# Side-chain replacements in a nanobody against alanine–tRNA ligase

The target was bacterial alanine–tRNA ligase, possibly a single domain of it.

Target sequence: MLVLVAAIGDKVNVLVASKTKDVHAGNLVKELAPIVDGRGGGKPDMAMAGGSNQAKIQELLEAVAGKL

Starting nanobody, numbered sequentially rather than by an antibody scheme: QVQLVESGGGVVQPGRSLRLSCAASGSISSIDSMGWYRQAPGKQRELVASIIISTGTINYADSVKGRFTISRDNSKNTMYLQMNSLKPEDTAVYYCYAVIRYRLSRGHRLFILYWGQGTQVTVSS

Modelled complex:
Amino acid sequence: MLVLVAAIGDKVNVLVASKTKDVHAGNLVKELAPIVDGRGGGKPDMAMAGGSNQAKIQELLEAVAGKL
Amino acid sequence: QVQLVESGGGVVQPGRSLRLSCAASGSISSIDSMGWYRQAPGKQRELVASIIISTGTINYADSVKGRFTISRDNSKNTMYLQMNSLKPEDTAVYYCYAVIRYRLSRGHRLFILYWGQGTQVTVSS
Repeated sequence: MLVLVAAIGDKVNVLVASKTKDVHAGNLVKELAPIVDGRGGGKPDMAMAGGSNQAKIQELLEAVAGKL
Repeated sequence: QVQLVESGGGVVQPGRSLRLSCAASGSISSIDSMGWYRQAPGKQRELVASIIISTGTINYADSVKGRFTISRDNSKNTMYLQMNSLKPEDTAVYYCYAVIRYRLSRGHRLFILYWGQGTQVTVSS
């Protein structure tokens, strides 16, 4: 599974890609996006979110580690 | 890329101690944070302990506070989890994770989450 967060300008972009059925990338992104004041979703194998709260990137990444 | 390798797991009696290590190697730009999570059979993964490198902030799960201590060796890109007063409920596979920050052009930043393959800890009387 791949988790990327990009800080571009004043925006936050999140990408989750999963090749396993153990993790639904779309559901994970929906749970994570509010942390960065964002929205997103996608398919079981790939999902994206966009947000604005760069101060919360660390909190988002820690939350992902706990859900894997 | 980046590789995380856990070591130090094993089988011990209740009340004993173990020290886990997590060594990070590869194309490491800057470590943003590191930590441990665990998964017992039939249970969801649980965040055990974390270090945010930029602030030095350390967090522990309530179930391990006072018994576990997270630390790291800045010179070796290695993180440790000292586990004292072990209980049967601490039995799990322990995974380390790291968030690596990469600088991109124009001041943009990329954060990538890496995790290891895990080490088994078994606490049995």

All structures and outcomes here were computed, and none was measured experimentally.

## Round 1: Ser33Arg and Ile52Arg

In the binder, Ser33 of CDR1 hydrogen-bonded to target Gln58, and Ile52 of CDR2 packed against the same residue. With both replaced by arginine, predicted binding came out about equal to that of the starting design, which remained the current lead.

Both arginines hydrogen-bonded to Gln58, and Arg33 formed a salt bridge with target Glu62. The cost of desolvating and ordering long, charged side chains may have cancelled the benefit.

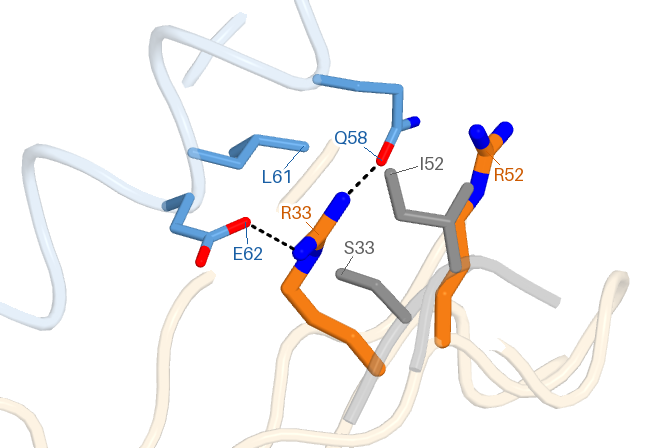
Ser33Arg and Ile52Arg near target Gln58, Leu61 and Glu62, with old side chains gray, new ones orange and target residues blue. Here and below, any dashes link polar atoms that lie close in one sampled model; a bond that most other predictions lack is treated as absent in the text.

## Round 2: Asp32Asn and Leu113Pro

Binder Asp32 in CDR1 only grazed target Gln58. Leu113 in CDR3 made a backbone hydrogen bond with target Val3 and packed against Val3 and Val64. The variant was predicted to outperform the current lead and took its place.

Asn32 hydrogen-bonded to Gln58. Proline, lacking an amide hydrogen, lost the backbone bond but kept the packing. The binder's framework also gained contacts, Tyr37 with target Gly66 and Trp115 with target Val64 and Ala65. Either replacement could have been responsible.

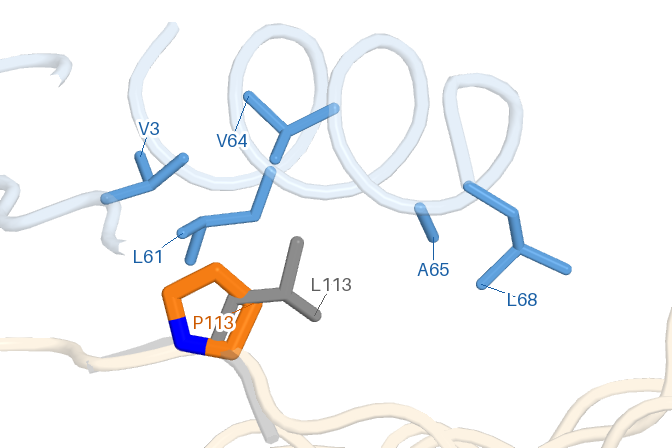
Leu113Pro beside target Val3, Leu61, Val64, Ala65 and Leu68.

## Round 3: Leu104Pro and Pro113Tyr

Binder Leu104 in CDR3 had no lasting target contact, while Pro113 rested on target Val3 and Val64. The predicted binding outcome was a wash, and the current lead stayed.

Pro104 made no steady contact either. Tyr113 restored the backbone bond to Val3, kept the packing and reached target Leu61, hydrogen-bonding to its backbone. However, the framework contacts gained in round 2 disappeared, so the variant may have traded one set of interactions for another.

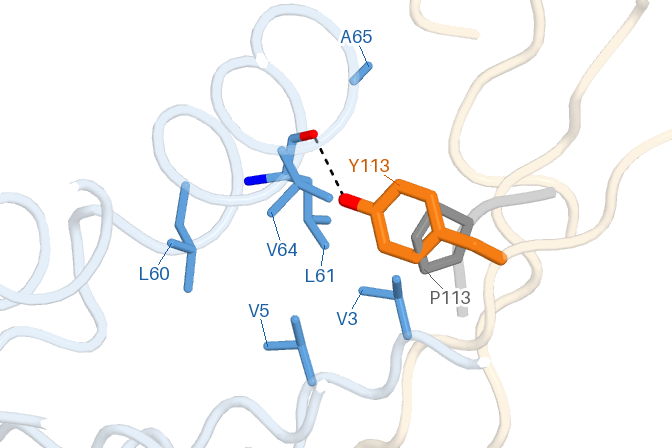
Pro113Tyr among target Val3, Val5, Leu61, Val64 and Ala65.

## Round 4: Asn32Thr and Ser33Gln

Binder Asn32 hydrogen-bonded to target Gln58, which Ser33 now only brushed. These replacements lowered predicted affinity and were dropped.

Thr32 made no steady contact, Gln33 merely skimmed the target helix, and binder Ile52 came away from Gln58. Losing the hold on that glutamine was a plausible cause.

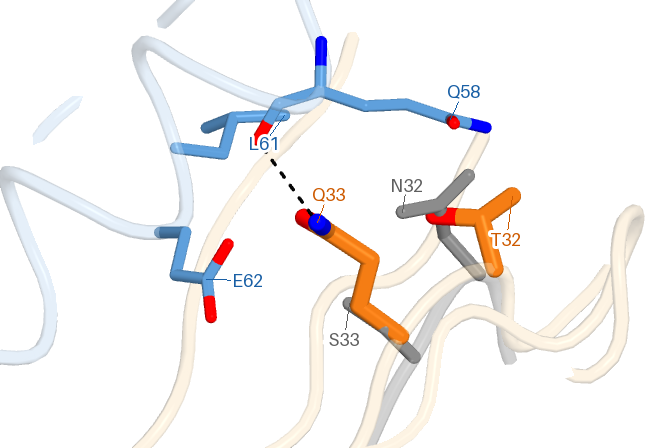
Asn32Thr and Ser33Gln near target Gln58, Leu61 and Glu62.

## Round 5: Ser33His and Tyr97Arg

Binder Ser33 lay at the edge of target Gln58, and Tyr97 in CDR3 packed against target Ala65. The variant's modelled grip loosened greatly, and it was discarded.

His33 hydrogen-bonded to target Gln58 and Glu62, and Arg97 formed a salt bridge with Glu62 while still touching Ala65. Yet binder Tyr37 lost target Gly66, and binder Trp115 lost target Met1 and Val64. The added polar bonds apparently could not make up for disturbed packing.

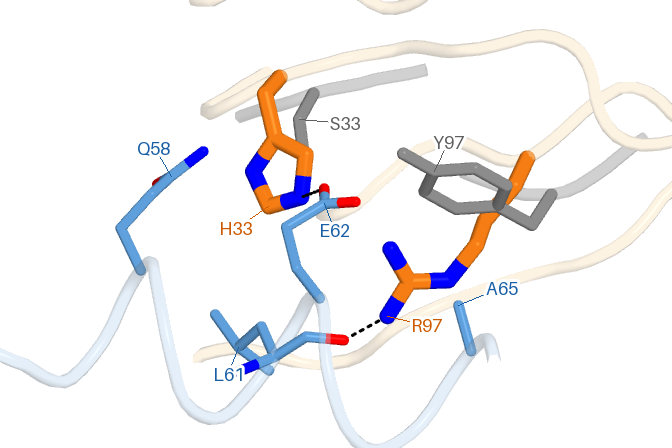
Ser33His and Tyr97Arg facing target Gln58, Leu61, Glu62 and Ala65.

## Round 6: Val99Leu and Leu110Tyr

In the binder's CDR3, Val99 packed against target Leu61 and Leu110 against target Ala6. The variant was predicted to engage the target far less tightly than the current lead, which was kept.

Leu99 still touched Leu61, and Tyr110 added target Leu4, although binder Trp115 lost target Met1. These small shifts did not explain so large a drop.

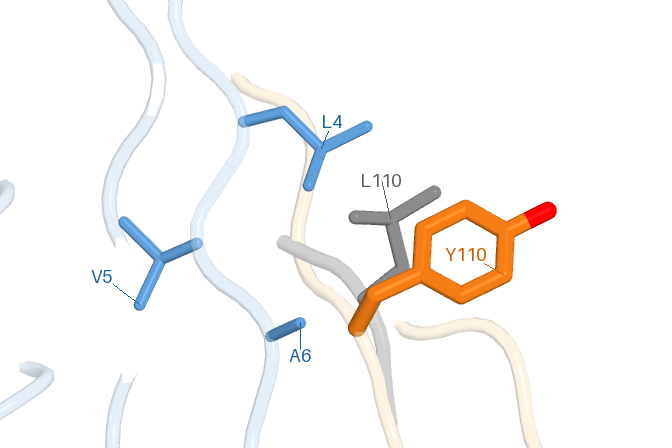
Leu110Tyr over target Leu4, Val5 and Ala6.

## Round 7: Arg109Lys and Pro113Ala

Binder Arg109 in CDR3 packed against target Ala7 and shared a backbone hydrogen bond with it, while Pro113 covered target Val3 and Val64. With these replacements, computed binding came out far weaker, so neither was retained.

Lys109 kept the backbone bond but lost the packing, and Ala113 scarcely reached Val3. Both changes probably left hydrophobic target surface less well covered.

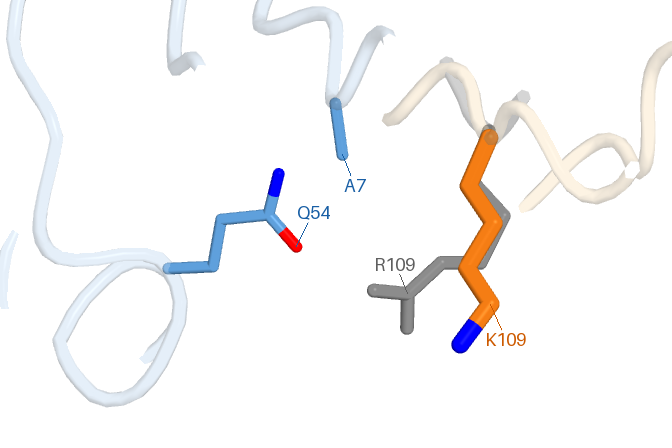
Arg109Lys near target Ala7 and Gln54.

## Round 8: Asn32Phe and Arg109Lys

Binder Asn32 supplied a hydrogen bond to target Gln58, and Arg109 lay against target Ala7. The current lead was predicted to remain the better binder and was kept.

Phe32 packed against Gln58, with binder Ser33 taking over the hydrogen bond. Lys109 again lost its packing, and binder Tyr37, Arg45 and Tyr97 lost contacts around the target's C-terminus. Lysine had now featured in two setbacks, though never alone.

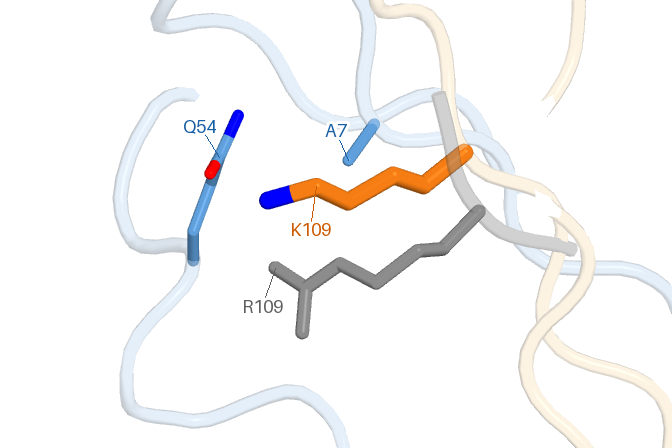
Arg109Lys alongside target Ala7 and Gln54.

## Round 9: Leu110Arg and Phe111Glu

Binder Leu110 touched target Ala6. Its CDR3 neighbor Phe111 made a backbone hydrogen bond with target Val5 and packed against Val5, Ile57 and Leu61. The predicted outcome was a heavy loss of binding, and the pair was rejected.

The variant could not be placed reliably on the target. Putting charges against this nonpolar surface, especially between strand and helix, probably undermined the interface.

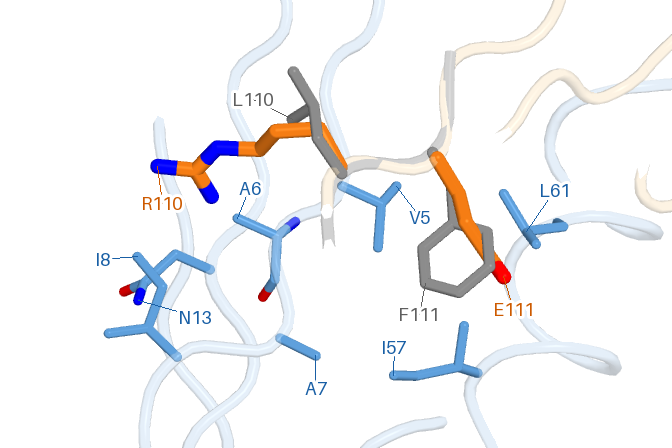
Leu110Arg and Phe111Glu, laid onto the earlier design's pose, near target Val5, Ala6, Ile57 and Leu61.

## Round 10: Asn32Ser and Pro113Ser

Binder Asn32 bonded to target Gln58, and Pro113 sat on target Val3 and Val64. Much predicted affinity was lost with the serines, and the current lead stood.

Ser32 preserved the Gln58 bond. Ser113 hydrogen-bonded to the backbone of Val3 but packed against neither valine, and binder Tyr37 and Trp115 lost contacts. This suggested that nonpolar bulk mattered more at position 113 than hydrogen bonding.

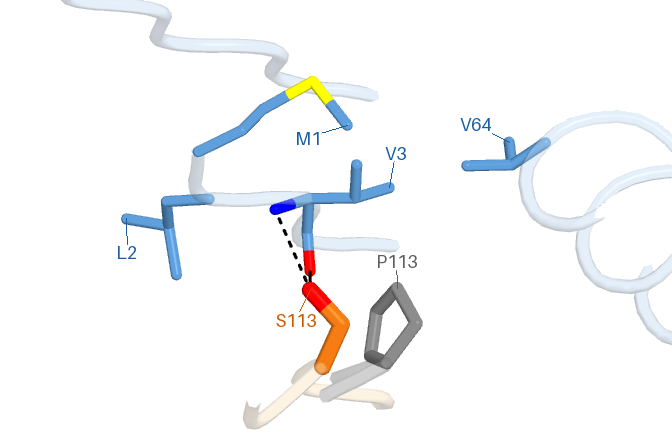
Pro113Ser near target Met1, Leu2, Val3 and Val64.

## Round 11: Arg109Glu and Phe111Leu

Binder Arg109 packed against target Ala7, and Phe111 against target Val5, Ile57 and Leu61. The variant's predicted grip loosened sharply, and it was set aside.

Both backbone bonds survived, but Glu109 lost its packing and Leu111 packed only against Leu61. Strand pairing seemed insufficient without side-chain support, and the charge reversal may also have contributed.

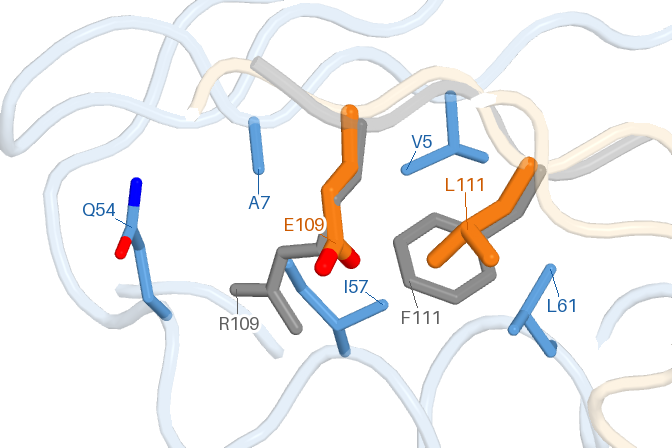
Arg109Glu and Phe111Leu near target Val5, Ala7, Gln54, Ile57 and Leu61.

## Round 12: Ser33Asn and Leu110Tyr

Binder Ser33 grazed target Gln58, and Leu110 rested on target Ala6. The variant was expected to engage the target about as tightly as the current lead and did not displace it.

Asn33 made only glancing contact, while Tyr110 again covered target Leu4 and Ala6. Tyrosine therefore seemed tolerable here, which pointed toward Val99Leu as the likelier problem in round 6.

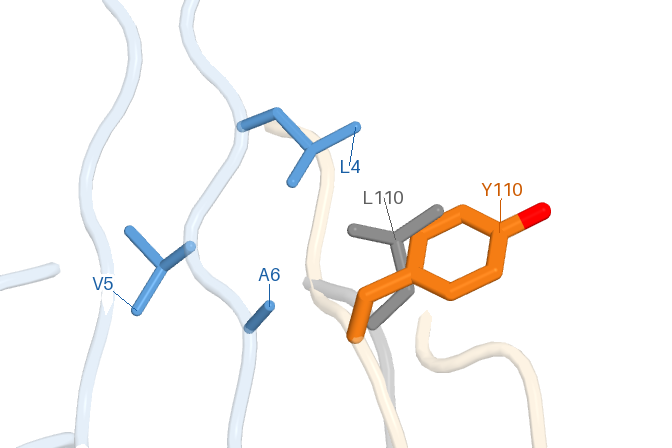
Leu110Tyr against target Leu4, Val5 and Ala6.

## Round 13: Arg106Pro and Phe111Tyr

Binder Arg106 in CDR3 had no stable target contact, whereas Phe111 nestled among target Val5, Ile57 and Leu61. Predicted binding came out weaker, and both replacements were dropped.

Tyr111 kept the same contacts, Pro106 made none, and binder Gly107 gained a backbone bond with target Gly9. The contacts did not account for the loss, though a hydroxyl in a nonpolar site or a constrained loop might have.

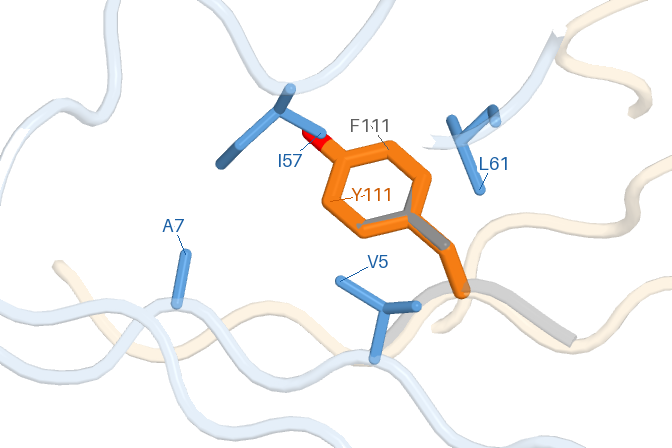
Phe111Tyr among target Val5, Ala7, Ile57 and Leu61.

## Round 14: Val99Leu and Leu110Gly

Binder Val99 touched target Leu61, and Leu110 touched target Ala6. The current lead was predicted to be much the better binder and stayed in place.

Leu99 kept its contact, but Gly110 hardly met the target strand, and the bond to target Gln58 passed from binder Asn32 to Ser33. Glycine probably cost both packing and strand stability, while Val99Leu again accompanied a large loss.

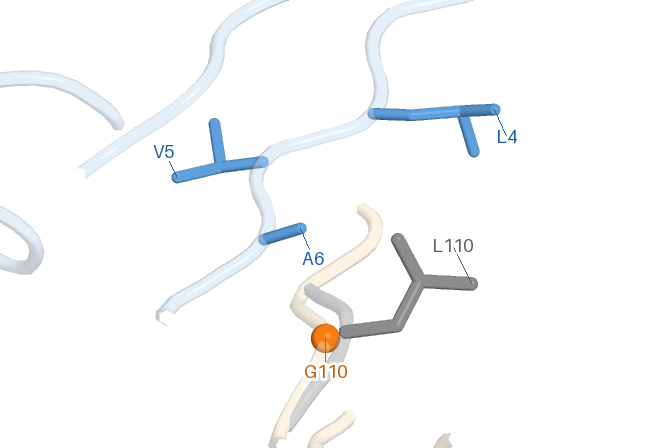
Leu110Gly over target Leu4, Val5 and Ala6.

## Round 15: Asn32Ile and Ile112Phe

Binder Asn32 hydrogen-bonded to target Gln58, and Ile112 in CDR3 packed against target Leu4. The computed binding outcome was a large loss, so the pair was discarded.

Ile32 only brushed Gln58, and binder Ile52 lost contact with it, although Ser33 picked up a hydrogen bond. Phe112 still met Leu4. Poorer contact with the helix or the removal of a strand-favoring, β-branched residue could have been responsible.

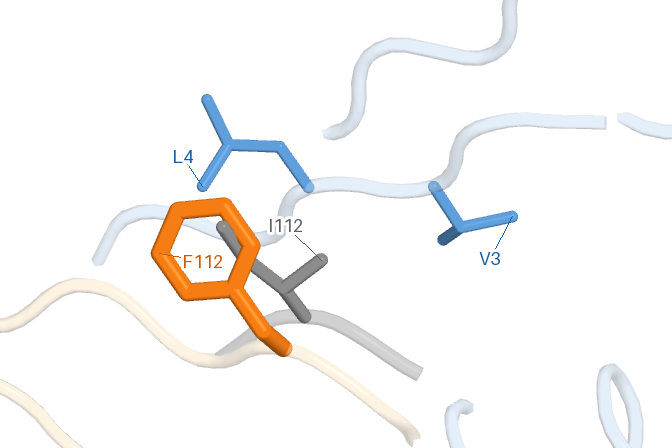
Ile112Phe beside target Val3 and Leu4.

## Round 16: Val99Ser and Phe111Leu

Binder Val99 and Phe111 both packed against target Leu61, with Phe111 also reaching target Val5 and Ile57. Predicted affinity fell with these replacements, and neither was kept.

This time Leu111 retained all of phenylalanine's partners, but Ser99 scarcely touched Leu61. Smaller side chains probably covered the hydrophobic patch less completely.

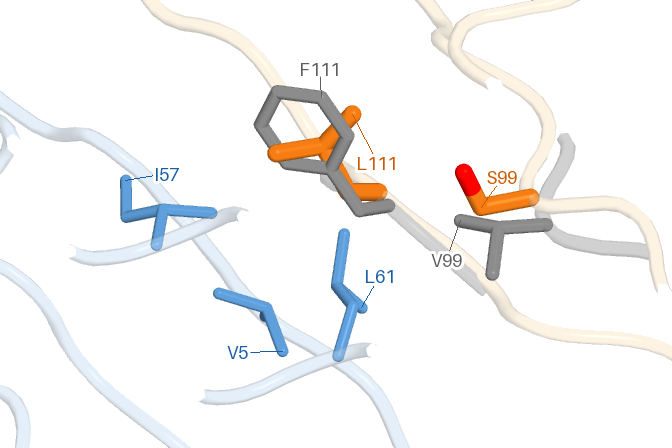
Val99Ser and Phe111Leu near target Val5, Ile57 and Leu61.

## Round 17: Ser105Gly and Pro113Phe

Binder Ser105 in CDR3 made no steady contact, and Pro113 packed against target Val3 and Val64. The variant's modelled grip tightened, and it became the current lead.

Phe113 restored the backbone bond to Val3 and packed against target Val3, Leu61, Val64 and Ala65. Binder Tyr37 exchanged target Gly66 for Leu68 and a hydrogen bond to the Ala65 backbone, while binder Trp115 lost Val64 and Ala65.

The ring probably filled the space between strand and helix well. Tyrosine had reached similar residues without a net gain, perhaps because of its hydroxyl or its accompanying replacement. Gly105 stayed off the target, but an effect on the loop could not be excluded.

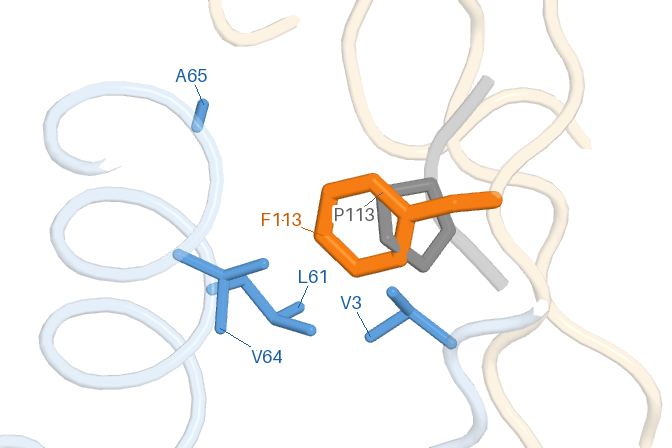
Pro113Phe among target Val3, Leu61, Val64 and Ala65.

## Round 18: Val99Arg and His108Asn

Binder Val99 packed against target Leu61. His108 in CDR3 packed against target Ile8 and hydrogen-bonded to the backbone of target Gly9. The variant was predicted to engage the target far less tightly than the current lead and was rejected.

Both new residues kept those contacts, but binder Asn32, Tyr37 and Ile52 lost interactions along the target helix. A long, charged side chain at position 99 may have disturbed the fit.

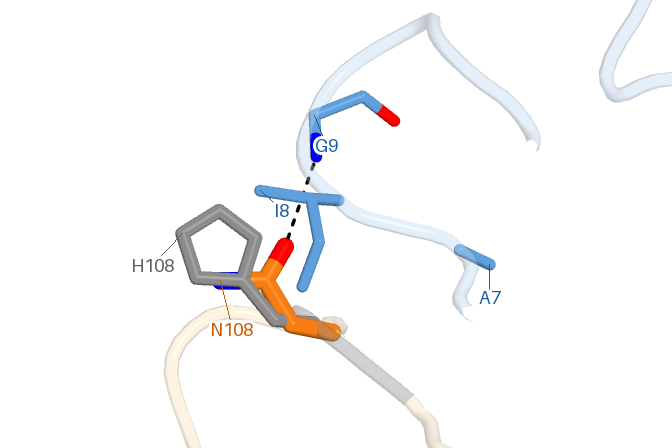
His108Asn near target Ala7, Ile8 and Gly9.

## Round 19: Asn32Tyr and Val99Glu

Binder Asn32 bonded to target Gln58, and Val99 rested on target Leu61. With these replacements, predicted binding came out far weaker, and the current lead was retained.

The binder shifted on the target, and neither new residue held a steady contact. Binder Ile52 and Tyr97 also lost their packing against the helix. A carboxylate beside hydrophobic Leu61 was a likely cause, though Tyr32 may have contributed.

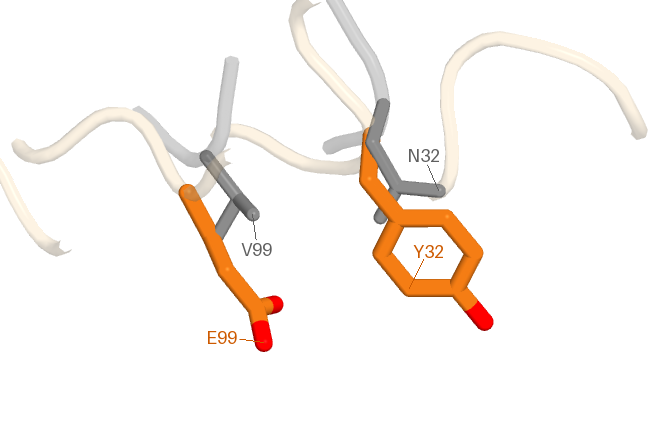
Asn32Tyr and Val99Glu, with the old binder laid onto the new pose and no target residue close enough to draw.

## The final design

The best design came from round 17 and differed from the start by Asp32Asn, Ser105Gly and Leu113Phe. It was predicted to bind far better than the starting nanobody, with a confidently modelled interface.

Final sequence: QVQLVESGGGVVQPGRSLRLSCAASGSISSINSMGWYRQAPGKQRELVASIIISTGTINYADSVKGRFTISRDNSKNTMYLQMNSLKPEDTAVYYCYAVIRYRLGRGHRLFIFYWGQGTQVTVSS

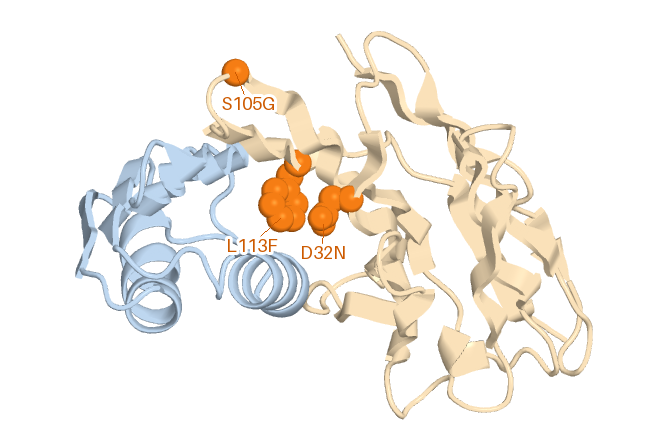
The final complex, with the target pale blue, the binder pale orange and side chains that differ from the start as orange spheres.

## What this target wanted from a binder

The predictions favored a CDR3 that paired with the target strand, with binder positions 109, 111 and 113 bonding to the backbones of target Ala7, Val5 and Val3. Phenylalanines at 111 and 113 covered the hydrophobic surface between strand and helix. Because replacements came in pairs, each individual preference remained an inference.

Elsewhere in the binder, the predictions favored compact, nonpolar valine at 99, arginine at 109, leucine or tyrosine at 110, and isoleucine at 112. Asn32 supplied a hydrogen bond to target Gln58, His108 held target Ile8 and Gly9, and binder Tyr37, Tyr97 and Trp115 covered the region around target Ala65, Leu68 and Met1.

The predictions argued against charges at binder positions 99 and 111, small residues at 110 and 113, and even modest enlargement of Val99. Extra salt bridges to target Glu62 brought no predicted gain, and backbone bonds did not appear to compensate for lost hydrophobic packing.